# Nanobody mutations against the putative glutamine amidotransferase MTH_191

The target is the putative glutamine amidotransferase MTH_191 from Methanothermobacter thermautotrophicus.

Target sequence: CGIAGVVYKDGKLHSVGADMTRMLHALQHRGPDSAGFAIYGGLGLEENDYLLNIEVKDKPGLLDMVKETVELVSPIGSDEVIPSVENHIIYRCRITLESFSQLKPLIMDIDSIDDVIVLNGSHSFEMIKDVGSVLEIADRYDTWSKKGTHAIGHTRFSTESIVDRYHAHPFQSYIIPDITVVHNGQITNYWKIREPLERKGHIFETNNDTECIVHYVADKLASGYSLEEALEQSVKDMDGPFSYIVGTPQGVGIAKDQLGLRPGVMAENDEVFAVASEEVSLREVMDTSEVEQISPGEVRVYEI

Starting nanobody, numbered sequentially along the chain: EVQLVESGGGLVQPGGSLRLSCAASGFTFSDYAMSWYRQAPGKGRELVAGISTGGRTNYADSVKGRFTISRDNAKNTLYLQMNSLRPEDTAVYYCVARIWHMNGLSQYWGQGTLVTVSS

Structure prediction before any mutation:
């Protein structure tokens, strides 16, 4: 697995979709089976508007049922259908909600439809995650043209099990608006982390340790922690070899386990900050001689 | 105008207790996550405890089990009950309000109240 992040410090729109595509492609060294993007800052949605991102089996009448369910809550604004593999389409639609708190309940209602899975709902970022190689996904969703202020991404290569769109990174929490995580490694004490979060009311949809990370970080933020403090505490609480990147509407944060066993590099100039699992990826967006290794236990936060 | 006013600081002996209060005005208190920070002389500010809008709490390791954060939304007031105080708890304690918007973070800081733990 590989992870990458890029942040443009001026807060203006840049070709972060193209940047992230090149960075993730450089990380795909073996038979890749999935990739994911969170691209922030480019959606341009009006206040209280959200983008739903829905996987729908391509069969007669099902998309209409999805639209009807959405329309019980909100008129549908712009929408699109993106053909995908394995007899599915990706349906994307803009909706308007009275408040952020209506988003997760709507997602749960749509998820209750057989053969329909909501991949995410968001305001400030576009989530793209699918099966296939980075270049196949980039062509399918036209990641090359996506603009934004910052992005994070993940690529996976595995021969183990069936990979689906829902279990690909990034993972998202809905307690805090538009928080995403991509992760490389393993949280070896995830039960110890997960159980208290469940008691606080966090709902886990997978057994993936990356979902545990996103809920943990969101819980700290919701309790009044800064992003840096949330990440610092996670390094103390979580065991195992890990590196992760958090995306927020304001920027990114990175954290590495106390033993520093997973590879990771970063670099920064006056215009851009970049982080990646491998230097070859980082060099797709930055030409510098000052590449740093991410130190054991290191936390870094870049906010625009 | 947003205001956060801390009170309840003072001199206390090791092992003693204090209760800090933070009176909030100028914003809808119940919409904000609240936290306490402290700053010892010559050191940076550090998080002590936080509480969400729904009452979920988190604590720094150094105070877990000794300090209790709470809020009263009807009175627009944040509290910190500090028990079993140690000399290393000596610091200026700040009240902080934060809200994570769809477009970012807004935060406000109080002026602080001094807690001295000394024989």
């Amino acid at each position: 697995c590989g992870i990458a992040g890029v942040v443009y410090k001026d807060g203006k729109l840049h070709s972060v979709g193209a940047d992230m595509t090149r960075m993730l492609h450089a990380l795909q060294h073996r038979g890749p089976d999935s990739a994911g993007f969170a691209i922030y800052g480019g959606l341009g949605l009006e206040e209280n508007d959200y983008l739903l991102n829905i996987e729908v089996k391509d069969k007669p009448g099902l998309l209409d049922m999805v639209k009807e369910t959405v329309e019980l809550v909100s008129p549908i604004g712009s929408d699109e259908v993106i053909p995908s593999v394995e007899n599915h389409i990706i349906y994307r639609c803009r909706i308007t909600l009275e408040s952020f708190s209506q988003l997760k309940p709507l997602i749960m209602d749509i998820d209750s439809i057989d053969d329909v899975i909501v991949l995410n709902g968001s305001h400030s970022f576009e989530m793209i995650k699918d099966v296939g190689s980075v270049l196949e996904i980039a062509d399918r969703y036209d990641t090359w043209s996506k603009k934004g202020t910052h992005a994070i991404g993940h690529t996976r290569f595995s021969t183990e099990s069936i990979v689906d769109r829902y279990h690909a990174h990034p993972f998202q929490s809905y307690i805090i608006p538009d928080i995403t995580v991509v992760h490389n490694g393993q949280i070896t004490n995830y039960w110890k982390i997960r159980e208290p979060l469940e008691r606080k009311g966090h709902i886990f949809e997978t057994n993936n340790d990356t979902e545990c990370i996103v809920h943990y970080v969101a819980d700290k933020l919701a309790s009044g922690y800064s992003l840096e403090e949330a990440l610092e505490q996670s390094v103390k609480d979580m065991d195992g070899p890990f590196s992760y990147i958090v995306g927020t509407p304001q920027g990114v944060g990175i954290a590495k386990d106390q033993l520093g066993l997973r590879p990771g590099v970063m670099a920064e100039n006056d215009e851009v900050f970049a982080v990646a699992s491998e230097e070859v990826s980082l060099r797709e967006v930055m030409d510098t001689s000052e590449v740093e290794q991410i130190s054991p236990g290191e936390v870094r936060v870049y906010e625009i | 105008e947003v205001q956060l006013v801390e009170s309840g600081g003072g001199l206390v002996q090791p092992g003693g207790s204090l209760r800090l209060s933070c009176a909030a005005s100028g914003f809808t208190f119940s919409d904000y996550a609240m936290s306490w920070y402290r700053q010892a002389p010559g050191k940076g500010r550090e998080l002590v405890a936080g509480i969400s809008t729904g009452g979920r709490t988190n604590y720094a390791d150094s105070v877990k089990g000794r300090f209790t954060i709470s809020r009263d939304n009807a009175k627009n007031t944040l509290y910190l009950q500090m028990n079993s105080l140690r000399p290393e708890d000596t610091a200026v304690y700040y009240c902080v309000a934060r809200i994570w918007h769809m477009n970012g973070l807004s935060q406000y800081w109080g002026q602080g109240t001094l807690v001295t733990v000394s024989s």

Every structure and every effect on binding is computed rather than measured, reflecting how a structure prediction model judges the interface.

## Round 1

Problem: What does S52Y, in the binder's CDR2, do to the starting design?

Solution: It is predicted to diminish binding sharply. Binder S52 only grazes target A222 and S223, and with tyrosine there the model cannot place the nanobody reliably. A large ring probably lacks room so close to the target. The starting design remains the running best.

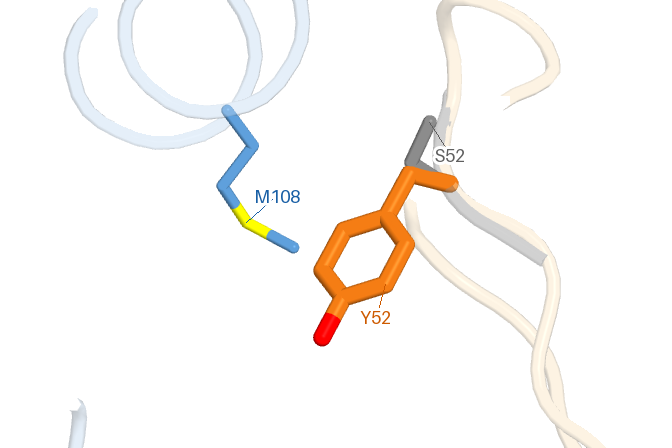
S52Y with target M108, the old binder laid onto the new pose, showing the old side chain in gray, the new one in orange and the target residue in blue. Here and below, any dashes link polar atoms that lie close in one sampled model; only those that persist from model to model count as bonds in the text.

## Round 2

Problem: How does the binder fare with both I51Q in CDR2 and H101W in CDR3?

Solution: Together they are predicted to diminish binding greatly, and neither is kept. Originally, the backbone of binder I51 hydrogen-bonds to that of target S223, while binder H101 brushes target P177 and P249. The mutant has no dependable pose, and the blame cannot be assigned to either mutation.

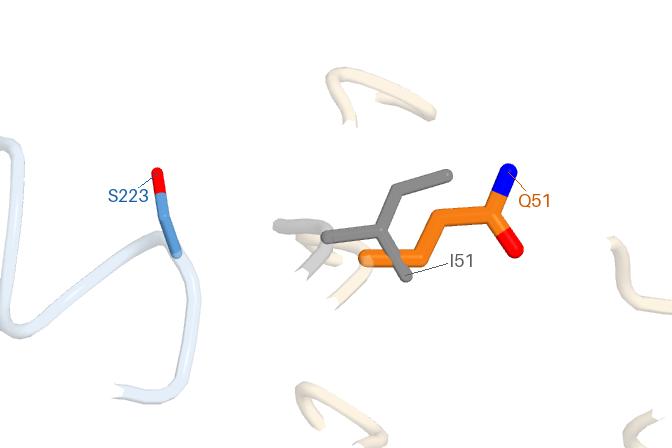
I51Q shown with target S223.

## Round 3

Problem: R98Q removes a positive charge from the binder's CDR3. What follows?

Solution: Predicted binding is about the same, so R98 stays. The arginine hydrogen-bonds to the backbone of target G224 and rests against S226. Glutamine instead bonds to the backbone of target L221 and Y225 and lies against G224. Binder Y37, R56 and W100 gain bonds to the target backbone, while Y37 loses its hydrogen bond to target E229 and R56 its salt bridge to target D219. The exchanges seem to balance, suggesting that the charge at 98 is dispensable.

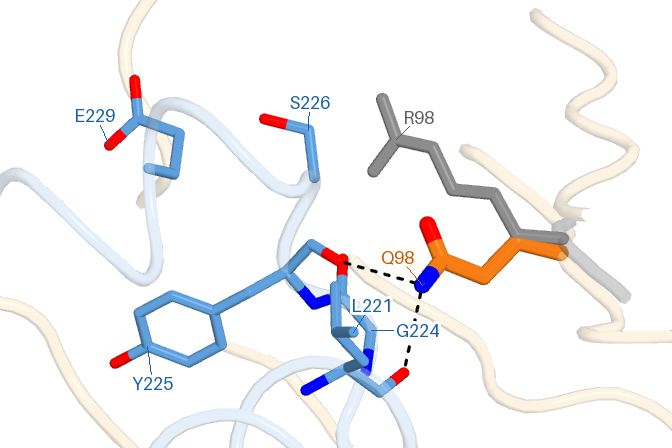
R98Q shown with target L221, G224, Y225, S226 and E229.

## Round 4

Problem: What happens when N58D in the binder's CDR2 is paired with L105Y in CDR3?

Solution: The pair is predicted to boost binding and joins the running best. Binder N58 hydrogen-bonds to target K200, K220 and S223, whereas D58 forms a salt bridge with K220 and a hydrogen bond to Y225. Binder Y105 keeps leucine's backbone hydrogen bond to target Q250, adds packing against that residue and hydrogen-bonds to target E303. An acid facing a lysine and a longer side chain with a polar tip could each help, but their contributions are not separated.

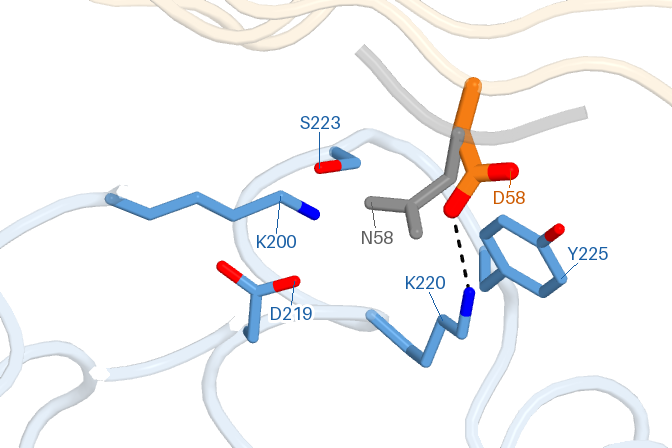
N58D shown with target K200, D219, K220, S223 and Y225.

## Round 5

Problem: Y105H puts a smaller ring at the same CDR3 position. How does it compare?

Solution: Binding is predicted to be essentially unchanged, and Y105 is retained. Histidine touches and hydrogen-bonds to target Q250 but lacks the bond to E303. Elsewhere, binder N103 gains a hydrogen bond to target H123, and binder M102 loses its packing against target F100. The E303 bond therefore appears replaceable.

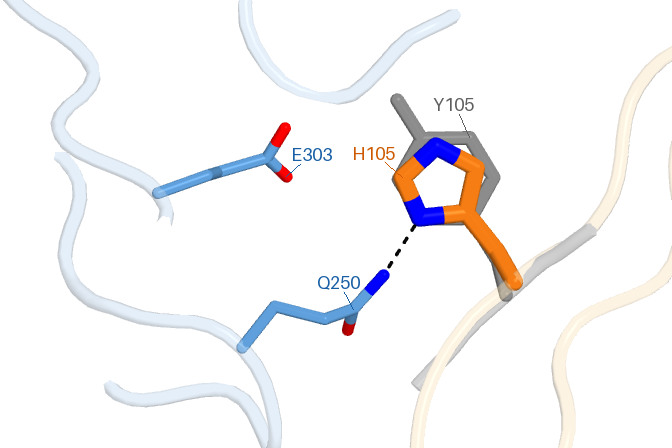
Y105H shown with target Q250 and E303.

## Round 6

Problem: What is the effect of R98H in the binder's CDR3?

Solution: This mutation is predicted to diminish binding severely and is dropped. Arginine's contacts with target G224 and S226 give way to an uncertain pose. Since glutamine is tolerated, histidine's short, rigid side chain may be less able to aim a hydrogen bond at the target backbone.

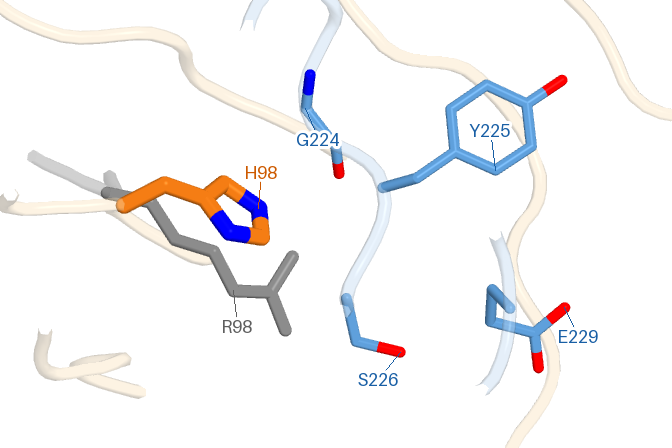
R98H shown with target G224, Y225, S226 and E229.

## Round 7

Problem: A33T adds a small polar branch in the binder's CDR1. What results?

Solution: Predicted binding holds roughly steady, and the running best keeps A33. Alanine only skims target L221 through G224. Threonine hydrogen-bonds to the backbone of target A222 and sits against S223 and G224, but the backbone bond between binder I51 and target S223 disappears. The closer contact brings no clear net gain.

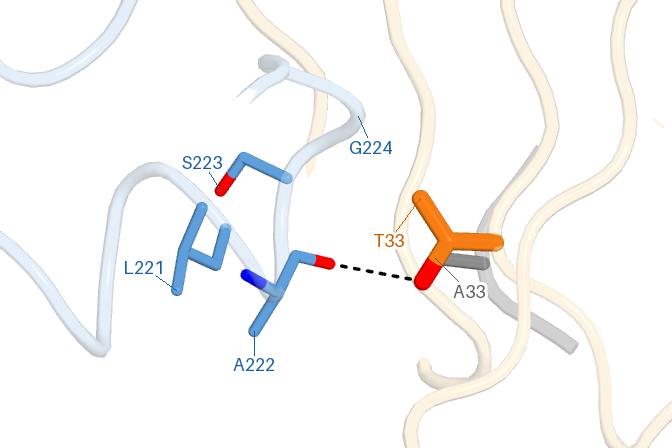
A33T shown with target L221, A222, S223 and G224.

## Round 8

Problem: How does an aromatic residue, A33Y, fare at that CDR1 position?

Solution: Tyrosine is predicted to diminish binding drastically and is not kept. Alanine's light contact with target L221 through G224 is followed by no trustworthy docking at all. A space that accepts threonine is probably too tight for a ring.

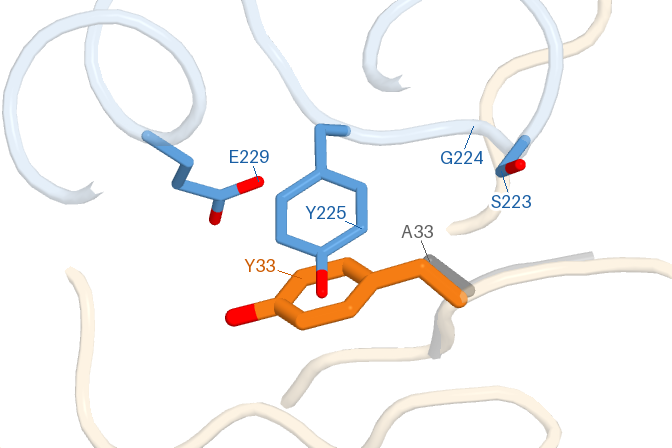
A33Y with target S223, G224, Y225 and E229, the old binder laid onto the new pose.

## Round 9

Problem: What does a branched hydrocarbon, A33V, do in the binder's CDR1?

Solution: Valine is predicted to boost binding, and V33 enters the running best. It nestles against target A222 and S223, which alanine hardly reaches, although binder I51 again loses its backbone bond to S223. Valine resembles threonine in shape, so its advantage may lie in filling the gap without the cost of stripping water from a hydroxyl.

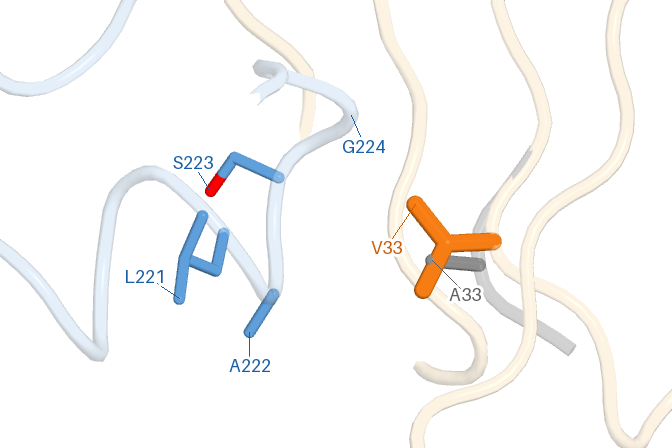
A33V shown with target L221, A222, S223 and G224.

## Round 10

Problem: R98T and W100V shorten two side chains in the binder's CDR3. What is the outcome?

Solution: The combination is predicted to diminish binding greatly, so both are discarded. In the running best, R98 bonds to the backbone of target G224 and W100 lies against target I176 and L221. The mutant cannot be positioned with confidence. Lost reach, lost hydrophobic surface or both could be responsible.

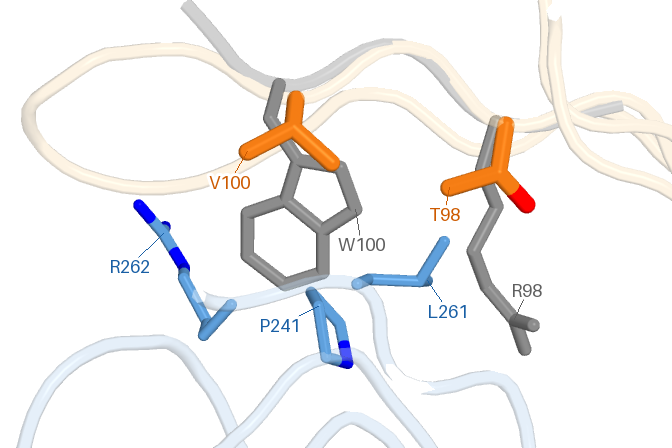
W100V and R98T with target P241, L261 and R262, the old binder laid onto the new pose.

## Round 11

Problem: How does the binder respond to R56E in CDR2 together with M102L in CDR3?

Solution: These mutations are predicted to boost binding, and both are carried forward. Binder R56 makes a salt bridge with target D219 but also presses its positive charge close to target K200. E56 gives up the bridge and only lightly touches K200, plausibly relieving repulsion. Binder L102 meets the same target residues as methionine (Y50, F100, H123 and P177), and its less flexible side chain may suit this ring-rich patch. Binder W100 also gains a hydrogen bond to the backbone of target L221. Neither mutation can be credited alone.

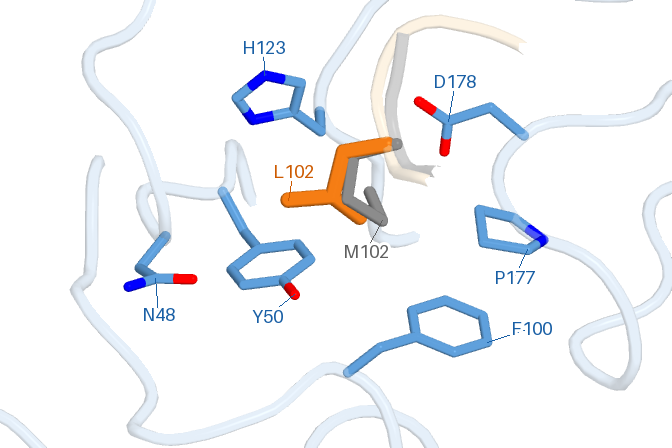
M102L shown with target N48, Y50, F100, H123, P177 and D178.

## Round 12

Problem: What comes of combining S35H in the binder's CDR1 with R98H in CDR3?

Solution: The two histidines are predicted to diminish binding steeply, and the running best stands. Binder S35 grazes target G224, whose backbone accepts a hydrogen bond from binder R98, but the mutant yields no reliable pose. R98H is damaging alone in round 6 and may suffice here, leaving the effect of S35H unknown.

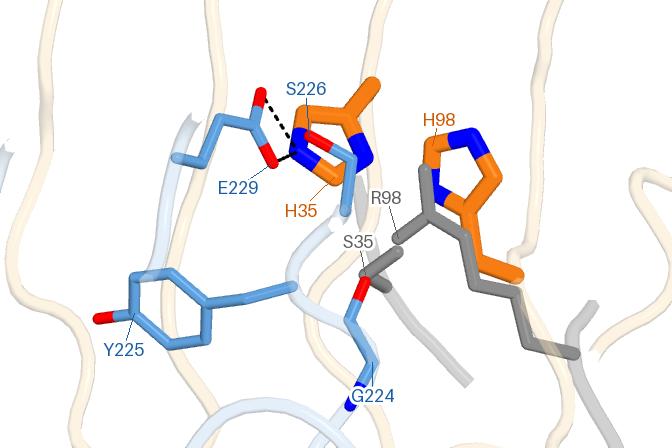
R98H and S35H shown with target G224, Y225, S226 and E229.

## Round 13

Problem: W100K exchanges an aromatic side chain for a charged one in the binder's CDR3. What happens?

Solution: Lysine is predicted to diminish binding severely, so W100 stays. Tryptophan covers target I176 and L221 and bonds to the L221 backbone, while the lysine variant has no convincing placement. Lysine can donate hydrogen bonds too, but it probably cannot replace a broad ring against hydrophobic residues.

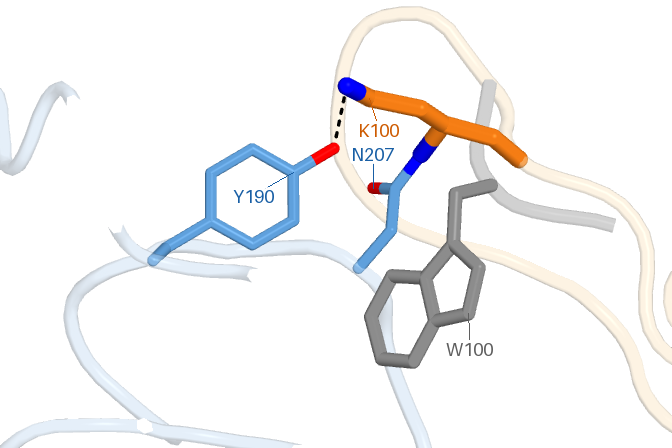
W100K with target Y190 and N207, the old binder laid onto the new pose.

## Round 14

Problem: How does a nonpolar substitution, R98I, fare in the binder's CDR3?

Solution: It is predicted to diminish binding, and R98 is retained. Isoleucine rests against target G224, but its side chain cannot make arginine's hydrogen bond. Binder D58, W100 and N103 also lose their hydrogen bonds to target Y225, L221 and H123, respectively. New bonds from binder Y37 to the backbone of target G224 and S226, and from the backbone of binder L47 to target E229, apparently do not compensate.

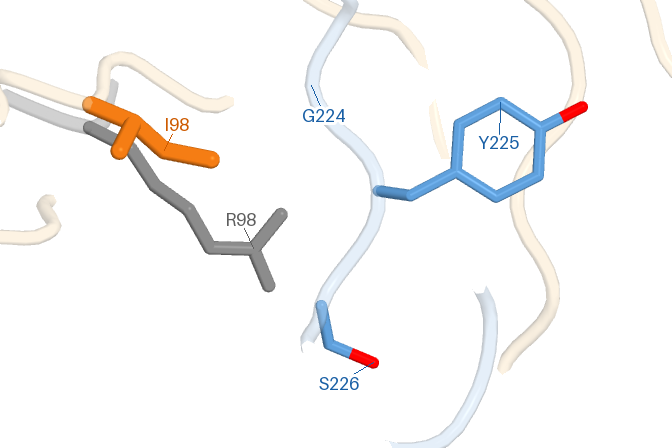
R98I shown with target G224, Y225 and S226.

## The best design and what the target wants

The best design overall carries A33V, R56E, N58D, M102L and L105Y. Together these are predicted to boost binding greatly over the start, with a confidently modelled interface.

Final sequence: EVQLVESGGGLVQPGGSLRLSCAASGFTFSDYVMSWYRQAPGKGRELVAGISTGGETDYADSVKGRFTISRDNAKNTLYLQMNSLRPEDTAVYYCVARIWHLNGYSQYWGQGTLVTVSS

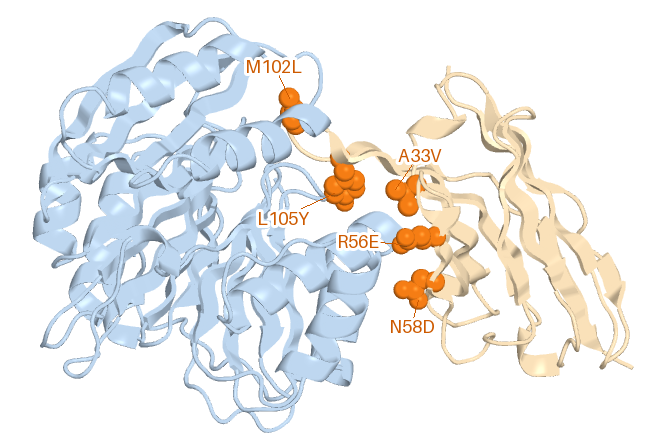
The whole final complex, with the target in pale blue, the binder in pale orange and the side chains that differ from the start as orange spheres.

The predictions favor a binder that grips target K220 through E229 and extends CDR3 over the neighbouring hydrophobic residues. Binder position 98 does best with a long, flexible hydrogen-bond donor, arginine or glutamine, that reaches the target backbone. Position 100 favors tryptophan against target I176 and L221, and position 33 a compact, nonpolar valine against target A222 and S223.

On the evidence of paired mutations, the predictions also favor aspartate at binder 58 facing target K220, glutamate over arginine at 56 near target K200, and leucine at 102 on the patch around target Y50 and F100. At binder 105, tyrosine and histidine serve about equally beside target Q250. Binder N103 bonds to target H123, and framework Y37 and L47 contact target E229 and Y225, though no mutation tests these three.

The predictions argue against tyrosine at binder 33 or 52, histidine or isoleucine at 98, and lysine at 100. They also disfavor the pairs I51Q with H101W, R98T with W100V, and S35H with R98H.